Antibody variants against a bacterial putative pterin-4-alpha-carbinolamine dehydratase

A methionine on a helix near the N-terminus sits at the centre of this site on the target, a putative pterin-4-alpha-carbinolamine dehydratase from bacteria. The binder is an antibody Fv whose heavy and light chains meet around it. All structures and binding effects described here are computed, not measured.

Target sequence: MEKHSAEKALMLMGSLNPNWRLNESATQITRRFEFADYHRTMAFVNAAAWVAHCEDHHPMMTHNYNYCEVSFWTHAIGGLSDNDFICAAKIDQVFDQQIPAEGVACAVA

Starting design: VH: QVQLVQSGAEVKKPGASVKVSCKASGYTFTDDLMHWVRQAPGQGLEWMGWINPDISLTNYAQKVQGRVTMTADTSTSTAYMDLRSLRSDDTAVYYCARLNSGGGQDVWGQGTTVTVSS VL: DIVMTQTPLSLSVTPGQPASISCKSSQSLRFSEDLTLLYWYLQKPGQPPQLLIYEASNRYSGVPDRFSGSGSGTDFTLKISRVEAEDVGIYYCMQGLPPPVTFGQGTKVEIK

Structure prediction before any mutation:
Amino acid sequence: MEKHSAEKALMLMGSLNPNWRLNESATQITRRFEFADYHRTMAFVNAAAWVAHCEDHHPMMTHNYNYCEVSFWTHAIGGLSDNDFICAAKIDQVFDQQIPAEGVACAVA
Amino acid sequence: QVQLVQSGAEVKKPGASVKVSCKASGYTFTDDLMHWVRQAPGQGLEWMGWINPDISLTNYAQKVQGRVTMTADTSTSTAYMDLRSLRSDDTAVYYCARLNSGGGQDVWGQGTTVTVSS
Amino acid sequence: DIVMTQTPLSLSVTPGQPASISCKSSQSLRFSEDLTLLYWYLQKPGQPPQLLIYEASNRYSGVPDRFSGSGSGTDFTLKISRVEAEDVGIYYCMQGLPPPVTFGQGTKVEIK
Repeated sequence: MEKHSAEKALMLMGSLNPNWRLNESATQITRRFEFADYHRTMAFVNAAAWVAHCEDHHPMMTHNYNYCEVSFWTHAIGGLSDNDFICAAKIDQVFDQQIPAEGVACAVA
Repeated sequence: QVQLVQSGAEVKKPGASVKVSCKASGYTFTDDLMHWVRQAPGQGLEWMGWINPDISLTNYAQKVQGRVTMTADTSTSTAYMDLRSLRSDDTAVYYCARLNSGGGQDVWGQGTTVTVSS
Repeated sequence: DIVMTQTPLSLSVTPGQPASISCKSSQSLRFSEDLTLLYWYLQKPGQPPQLLIYEASNRYSGVPDRFSGSGSGTDFTLKISRVEAEDVGIYYCMQGLPPPVTFGQGTKVEIK
């Protein structure tokens, strides 16, 4: 599997919320999510972690009491793959739809 | 020899739908995005959107959002563009295309003329 | 949406003479130090568009060296050093930043 070119990564960003950022080397996408309080922040962090578990694809997350910054890349290729964009889109859904990920069964092949 | 071959011309009435096909050959169909671009008679080029055939992820231009569905059949290496609720200003030549990405191949289908009239 | 504005919209050229087409974008098309996402296409009569220049200044495979692209940021130029009969058609600039993909309105080049 080869990592996406900058041009392909840029094009794929169109399927994501506009707040996702592509780094200059086109190897990582990042979005900062903001919340009113710690409870909502941690609920999102746990929901995002459950999505990562279900997809078997894990972001870097940095959070405090009112924000969570989520970054995706594919470690094995040192850049971006389709999986990074699939997971980012699902994280967008968690935030936008406030879908509780805890207790939701993972889809299995 | 990458090639994109589109379905034939269509004549439709306002309110109908049209589905244009684009069969790819000469490359691995799931390796790249498929774009759709249209051109009204005597007018410029208008991007409609793309589909990622590998994961069926799509991105649509705002002007056609809600009326267009792009799909892909990986078993036949064929992309489809379905445009619903047609109106006379949808009359155009519709192209599928692999757009250049980092010096890669840029290949367009031959175009499919869709005419919407009563 | 990034608006792409071409000038002139029509150009009549004596064979063998140079031609120059301008494309201005409403926002910078520079993604990184090494990458500017501006493309030039030629659509000959009755044909689909064909790529001439990618990433502002690189000639696409098979494109004659009489075609050249230049510019950065928001201002771009396509030059044809000596126009030939086969160069007749409509020229479009295109930007490839995150969607939507947008084109200039086109410049018709014809032989006088």

Binder residues are always marked heavy or light, and unmarked residues belong to the target. Numbering runs sequentially along each chain rather than following an antibody scheme.

1. Heavy His35, in CDR-H1, rests against the target's Met11. What does the mutation H35V do? The design ranks worse than the start. Valine only grazes Met11, probably because it is too short to fill the space beside the methionine.

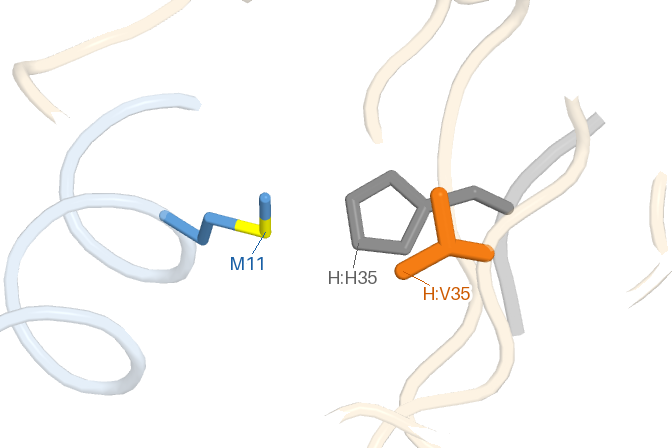
Heavy H35V beside Met11, with the old side chain in gray, the new one in orange and the target in blue. In every panel, a dashed line is a polar contact in that particular model; a bond that most other predictions lack is treated as absent in the text.

2. Heavy Asp31 hydrogen-bonds to Lys8 through its backbone. How does D31S compare with the start? It ranks about the same and is not kept. Serine makes the same bond, as one might expect of a main-chain contact.

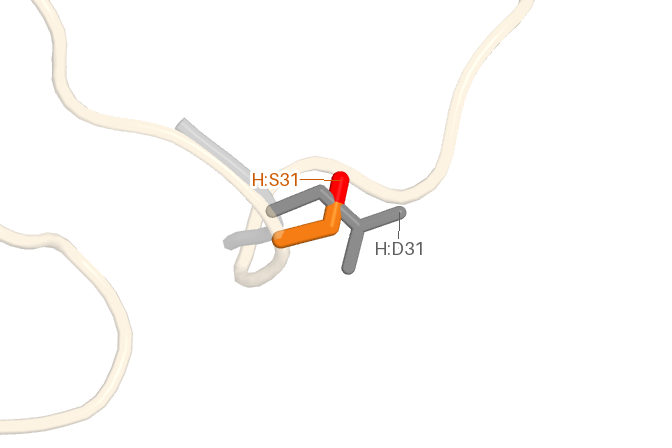
Heavy D31S, with no target residue near enough to draw.

3. What follows from light Y39L, at a CDR-L1 tyrosine that only brushes Glu7? Predicted binding is essentially unchanged, so the start stays. Leucine finds no lasting contact. Light Leu97 replaces light Pro98 against Leu10, and heavy Leu33 loses its packing on Lys8, shifts that may roughly cancel.

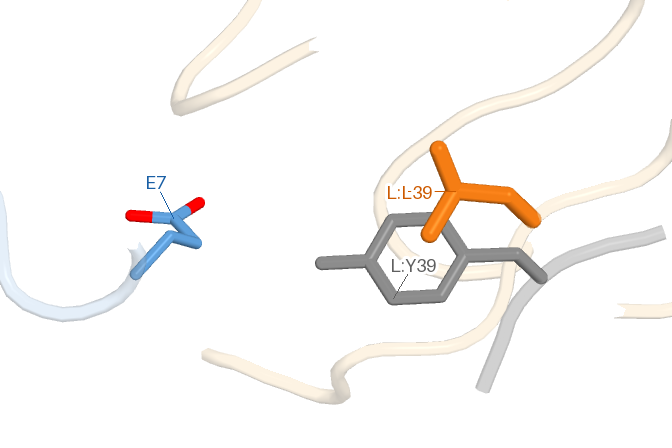
Light Y39L beside the target's Glu7.

4. Light Phe31, in CDR-L1, nestles among Ala6, Leu10, Leu22, Glu24 and Ala26. How does F31M fare? The predicted loss is large, and the antibody can no longer be placed reliably on the target. A broad, rigid ring plausibly fills this patch between helix and loop in a way that flexible methionine cannot.

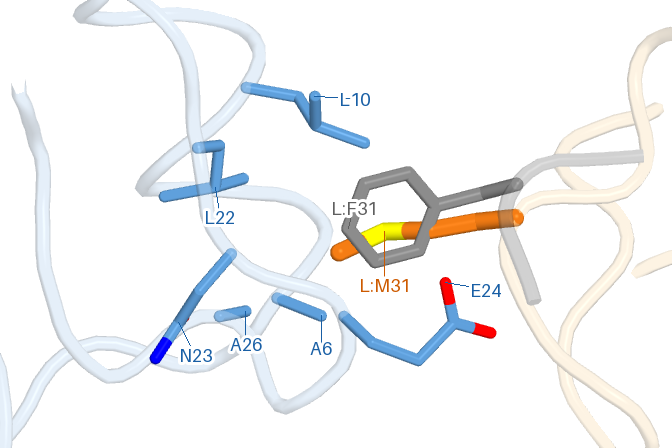
Light F31M among the target's Ala6, Leu10, Leu22, Asn23, Glu24 and Ala26.

5. Heavy Ser101, in CDR-H3, hydrogen-bonds to Ser5. What happens with S101G? The design ranks level with the start and is set aside. Glycine makes no stable contact, which suggests that the bond is worth little, perhaps because water can replace it.

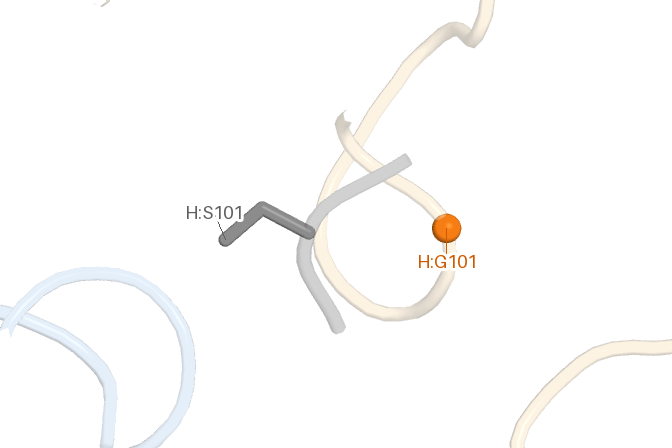
Heavy S101G, with the old binder laid onto the new pose and no target residue close enough to show.

6. Heavy Asn52, in CDR-H2, hydrogen-bonds to Asp82. What is the effect of N52D? This design is expected to be a stronger binder and becomes the best design so far. The hydrogen bond gives way to two neighbouring negative charges, which would normally repel, so the contacts do not explain the result.

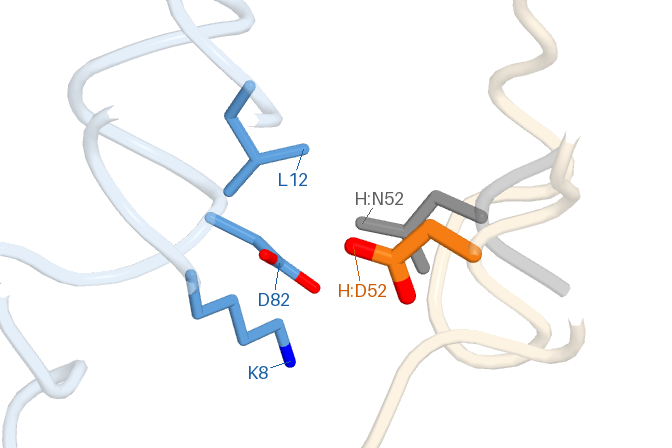
Heavy N52D with the target's Lys8, Leu12 and Asp82.

7. Heavy Asp32 makes only glancing contact with Lys8. Where does D32G rank? It ranks worse than the best design so far. Glycine also just skims Lys8, but the backbone bond from heavy Asp31 to that lysine disappears. Added flexibility may let CDR-H1 slip out of position.

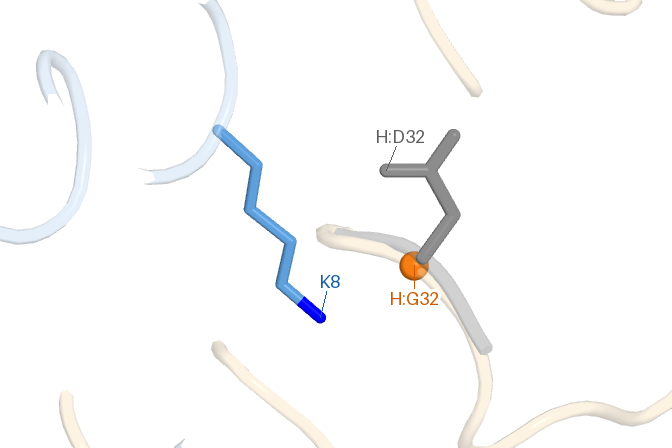
Heavy D32G next to the target's Lys8.

8. Heavy Leu57, in CDR-H2, lies against Ser15. Does L57V change anything? The ranking hardly moves, and leucine stays. Valine scarcely reaches Ser15, and light Leu35 loses its packing on Glu7, so neither contact seems to contribute much.

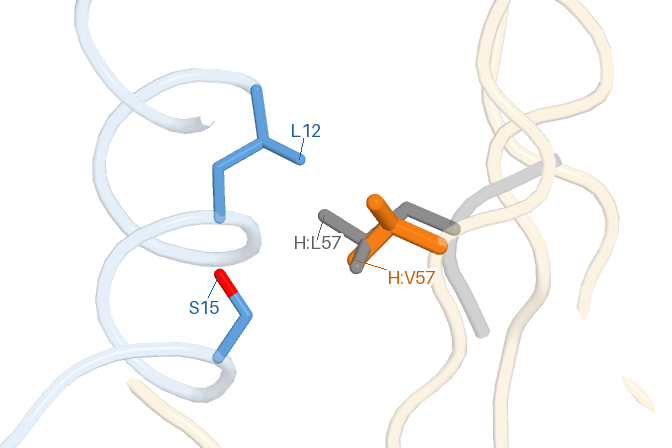
Heavy L57V with the target's Leu12 and Ser15.

9. Heavy Asn100, in CDR-H3, has no consistent partner on the target. What comes of N100L? There is neither a predicted gain nor a loss, and the mutation is dropped. Leucine finds no partner either, while the backbone bond from heavy Gly102 to Glu7 goes at no apparent cost.

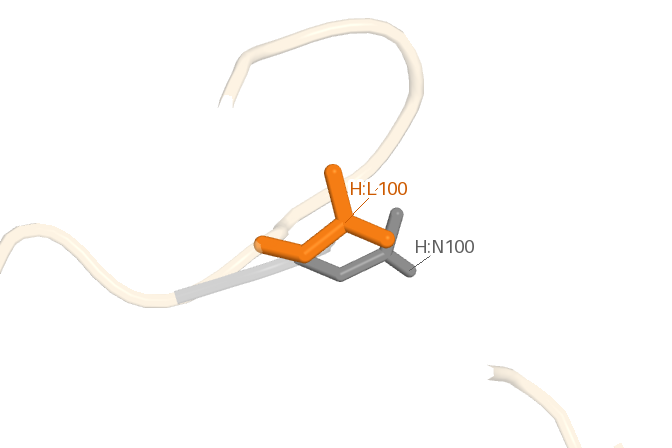
Heavy N100L, with no target residue in drawing range.

10. Heavy Asp54 sits close to Asp82, another negative charge. How does D54S fare? It ranks about the same and is not carried forward. Serine replaces the like-charge pair with a hydrogen bond to Asp82. That looks favorable, but solvent may screen the charges and compete for the bond.

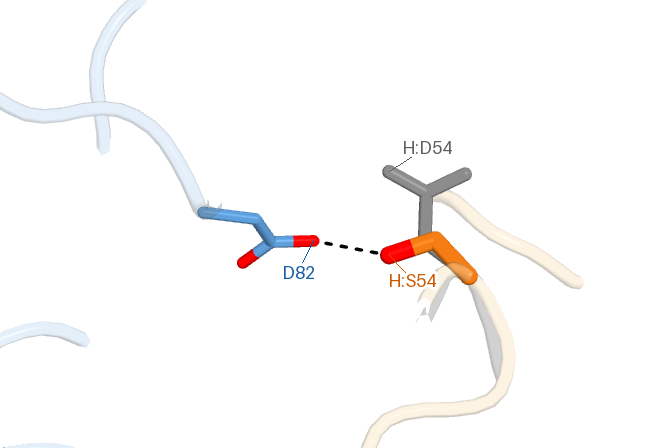
Heavy D54S beside the target's Asp82.

11. Heavy Leu33, in CDR-H1, presses against both Lys8 and Met11. What does L33Y do? The design is expected to be a much weaker binder, and its modelled position is too uncertain to read contacts from. The likely reason is that a tyrosine ring is too bulky for a space that leucine fits closely.

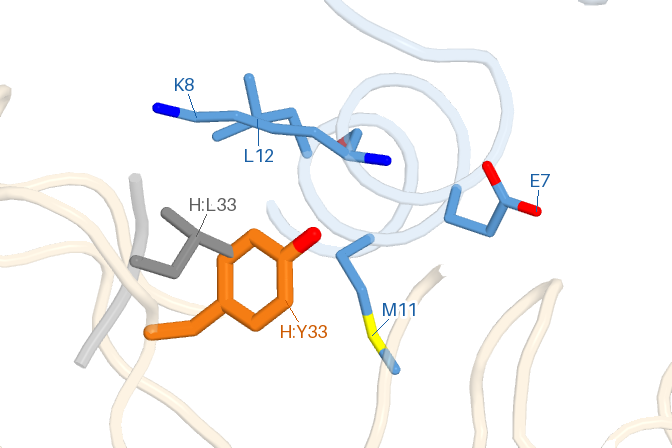
Heavy L33Y with the target's Glu7, Lys8, Met11 and Leu12.

12. Light Ser32, in CDR-L1, lies just within reach of Glu24. What is the result of S32K? It brings a predicted loss. Despite its opposite charge, lysine only grazes Glu24, and heavy Ser101 loses its bond to Ser5. That bond appears dispensable in design 5, so the cause remains unclear.

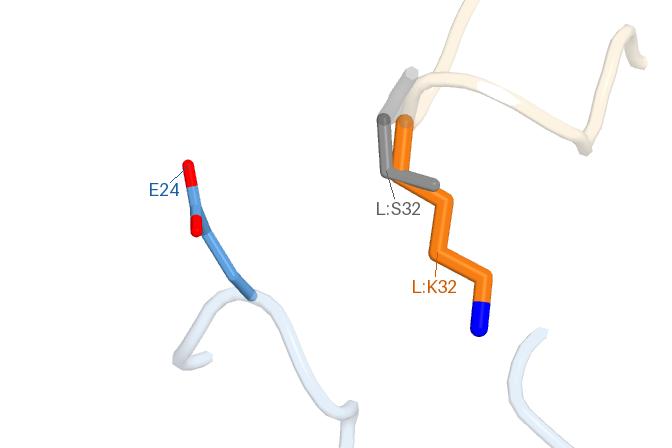
Light S32K near the target's Glu24.

13. How does heavy L33E fare, at the leucine that contacts Lys8 and Met11? It ranks worse. Glutamate forms a salt bridge with Lys8 and still touches Met11, and heavy Leu57 picks up Phe85. However, the bonds from heavy Ser101 to Ser5 and heavy Gly102 to Glu7 are lost. Taken with L33Y, this suggests that the position suits a medium-sized nonpolar side chain, and that a salt bridge does not repay burying a charge beside methionine.

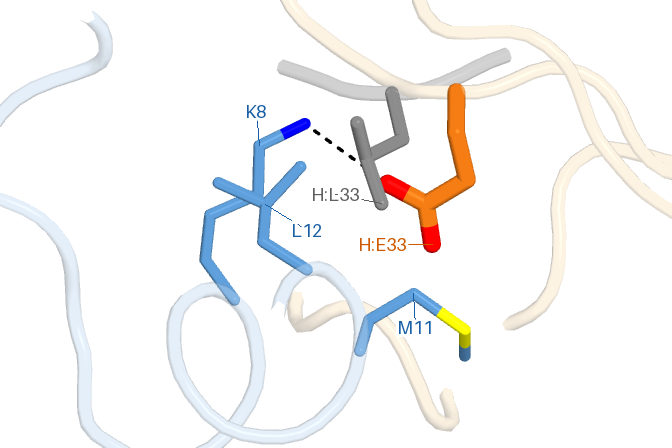
Heavy L33E with the target's Lys8, Met11 and Leu12.

14. What happens when heavy Ser101, the hydrogen-bond partner of Ser5, takes the mutation S101N? Predicted binding holds steady, and serine is retained. Asparagine keeps the bond and adds packing against Glu7. With glycine, serine and asparagine ranking alike, this side chain seems to matter little.

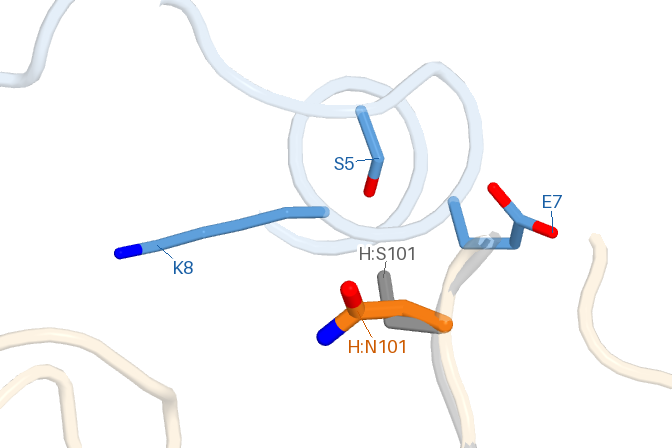
Heavy S101N with the target's Ser5, Glu7 and Lys8.

15. Heavy Gln105, in CDR-H3, makes no lasting contact with the target. What does Q105L bring? It gives a predicted gain and joins heavy N52D in the best design so far. Leucine has no steady contact either, but heavy Leu99 now lies against Lys8, and heavy Ser101 switches to a backbone bond with Ser5. Heavy Gly102 and light Leu37 lose contacts with Glu7. The effect is probably indirect, through a change in how the loop sits.

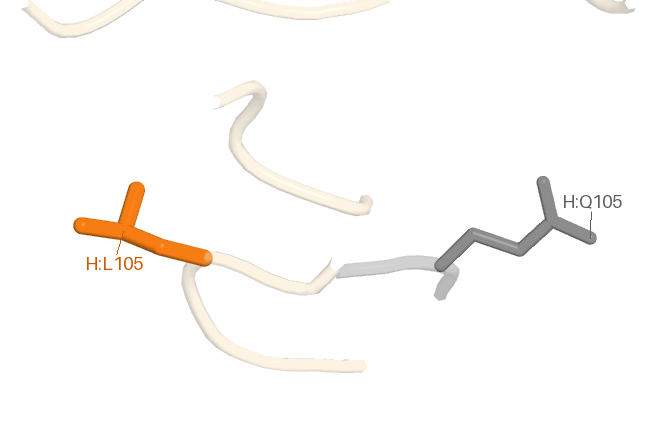
Heavy Q105L, with the old binder overlaid on the new pose and no target residue near enough to draw.

16. Light Pro98, in CDR-L3, rests on Leu10. Where does P98Q rank? It ranks better and is added to the best design so far. Glutamine itself only brushes Met11, but light Leu97 now meets Leu10 and light Leu37 returns to Glu7, while heavy Ser101 loses its backbone bond to Ser5. Removing proline's constraint may let the neighbouring leucine settle onto the helix.

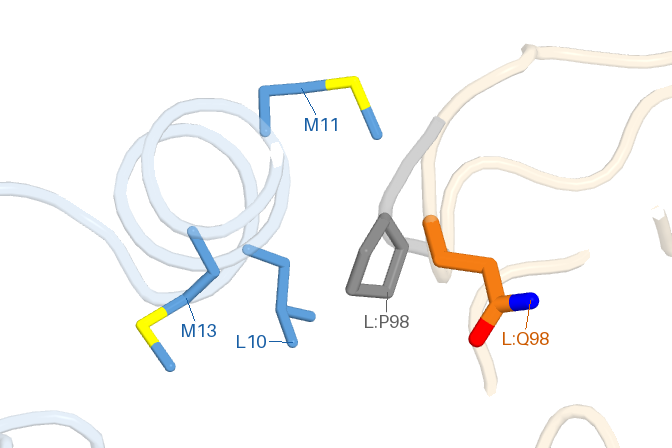
Light P98Q with the target's Leu10, Met11 and Met13.

17. Heavy Ile55, in CDR-H2, leans on Asp82 and Ile86. What follows from I55N? The design is expected to be a weaker binder. Asparagine hydrogen-bonds to Asp82 and still touches Ile86. Heavy Trp50 gains a bond to the Met11 backbone and contact with Ser15, and heavy Asn59 takes over packing on Gly14 from light Pro99. The new bonds apparently do not make up for losing a nonpolar partner for Ile86.

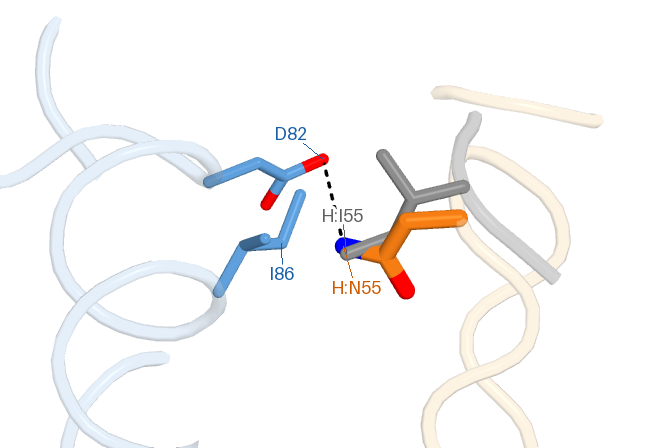
Heavy I55N beside the target's Asp82 and Ile86.

18. Light Leu97, in CDR-L3, now sits against Leu10. How does L97I compare? The two rank about equally, so leucine stays. Isoleucine only skims Leu10 and Met11, which suggests that close packing here is not essential and is unlikely to be the whole explanation for design 16.

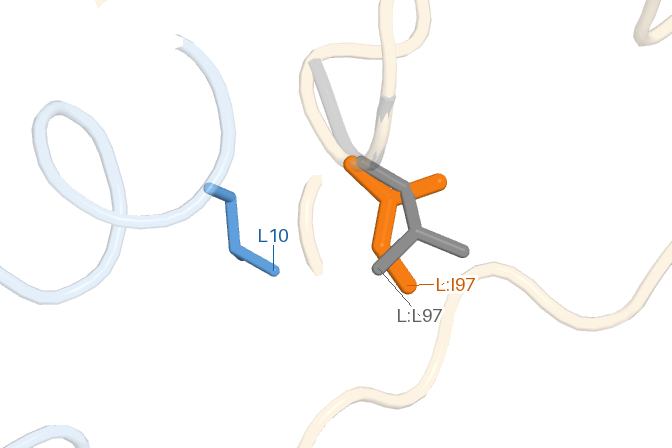
Light L97I next to the target's Leu10.

The best design overall is design 16, which carries heavy N52D, heavy Q105L and light P98Q. It ranks far better than the start, and its interface is predicted with confidence.

Final design: VH: QVQLVQSGAEVKKPGASVKVSCKASGYTFTDDLMHWVRQAPGQGLEWMGWIDPDISLTNYAQKVQGRVTMTADTSTSTAYMDLRSLRSDDTAVYYCARLNSGGGLDVWGQGTTVTVSS VL: DIVMTQTPLSLSVTPGQPASISCKSSQSLRFSEDLTLLYWYLQKPGQPPQLLIYEASNRYSGVPDRFSGSGSGTDFTLKISRVEAEDVGIYYCMQGLQPPVTFGQGTKVEIK

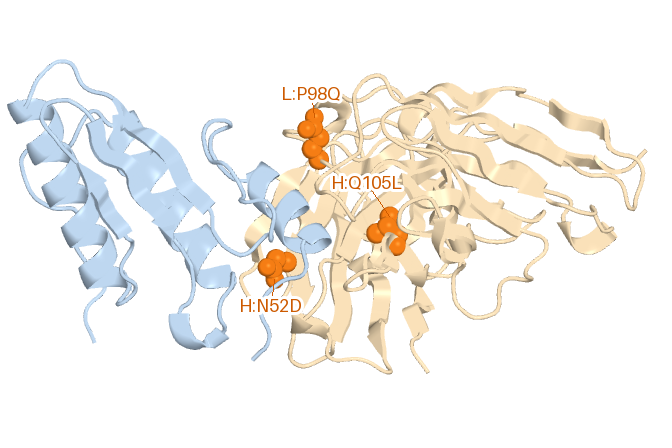
The whole final complex, with the target in pale blue, the binder in pale orange and side chains that differ from the start as orange spheres.

The predictions favor a binder that encloses Met11 closely, using heavy Leu33, heavy His35, heavy Trp50, light Pro99 and light Val101. They prefer a medium-sized nonpolar side chain at heavy 33 and histidine over the shorter valine at heavy 35. On either side, they favor an aromatic ring at light 31 for the patch around Leu10 and Leu22, and a nonpolar residue at heavy 55 against Ile86. Polar contacts complete the modelled interface: Lys8 bonds to the backbone of heavy Asp31, and Glu7 to light Tyr39 and the CDR-H3 backbone.

The predictions also favor aspartate at heavy 52, for reasons the contacts leave open, along with leucine at heavy 105 and glutamine at light 98, which probably act through loop shape. They argue against tyrosine or glutamate at heavy 33, methionine at light 31, glycine at heavy 32 and lysine at light 32, and against trading nonpolar packing for a salt bridge or hydrogen bond.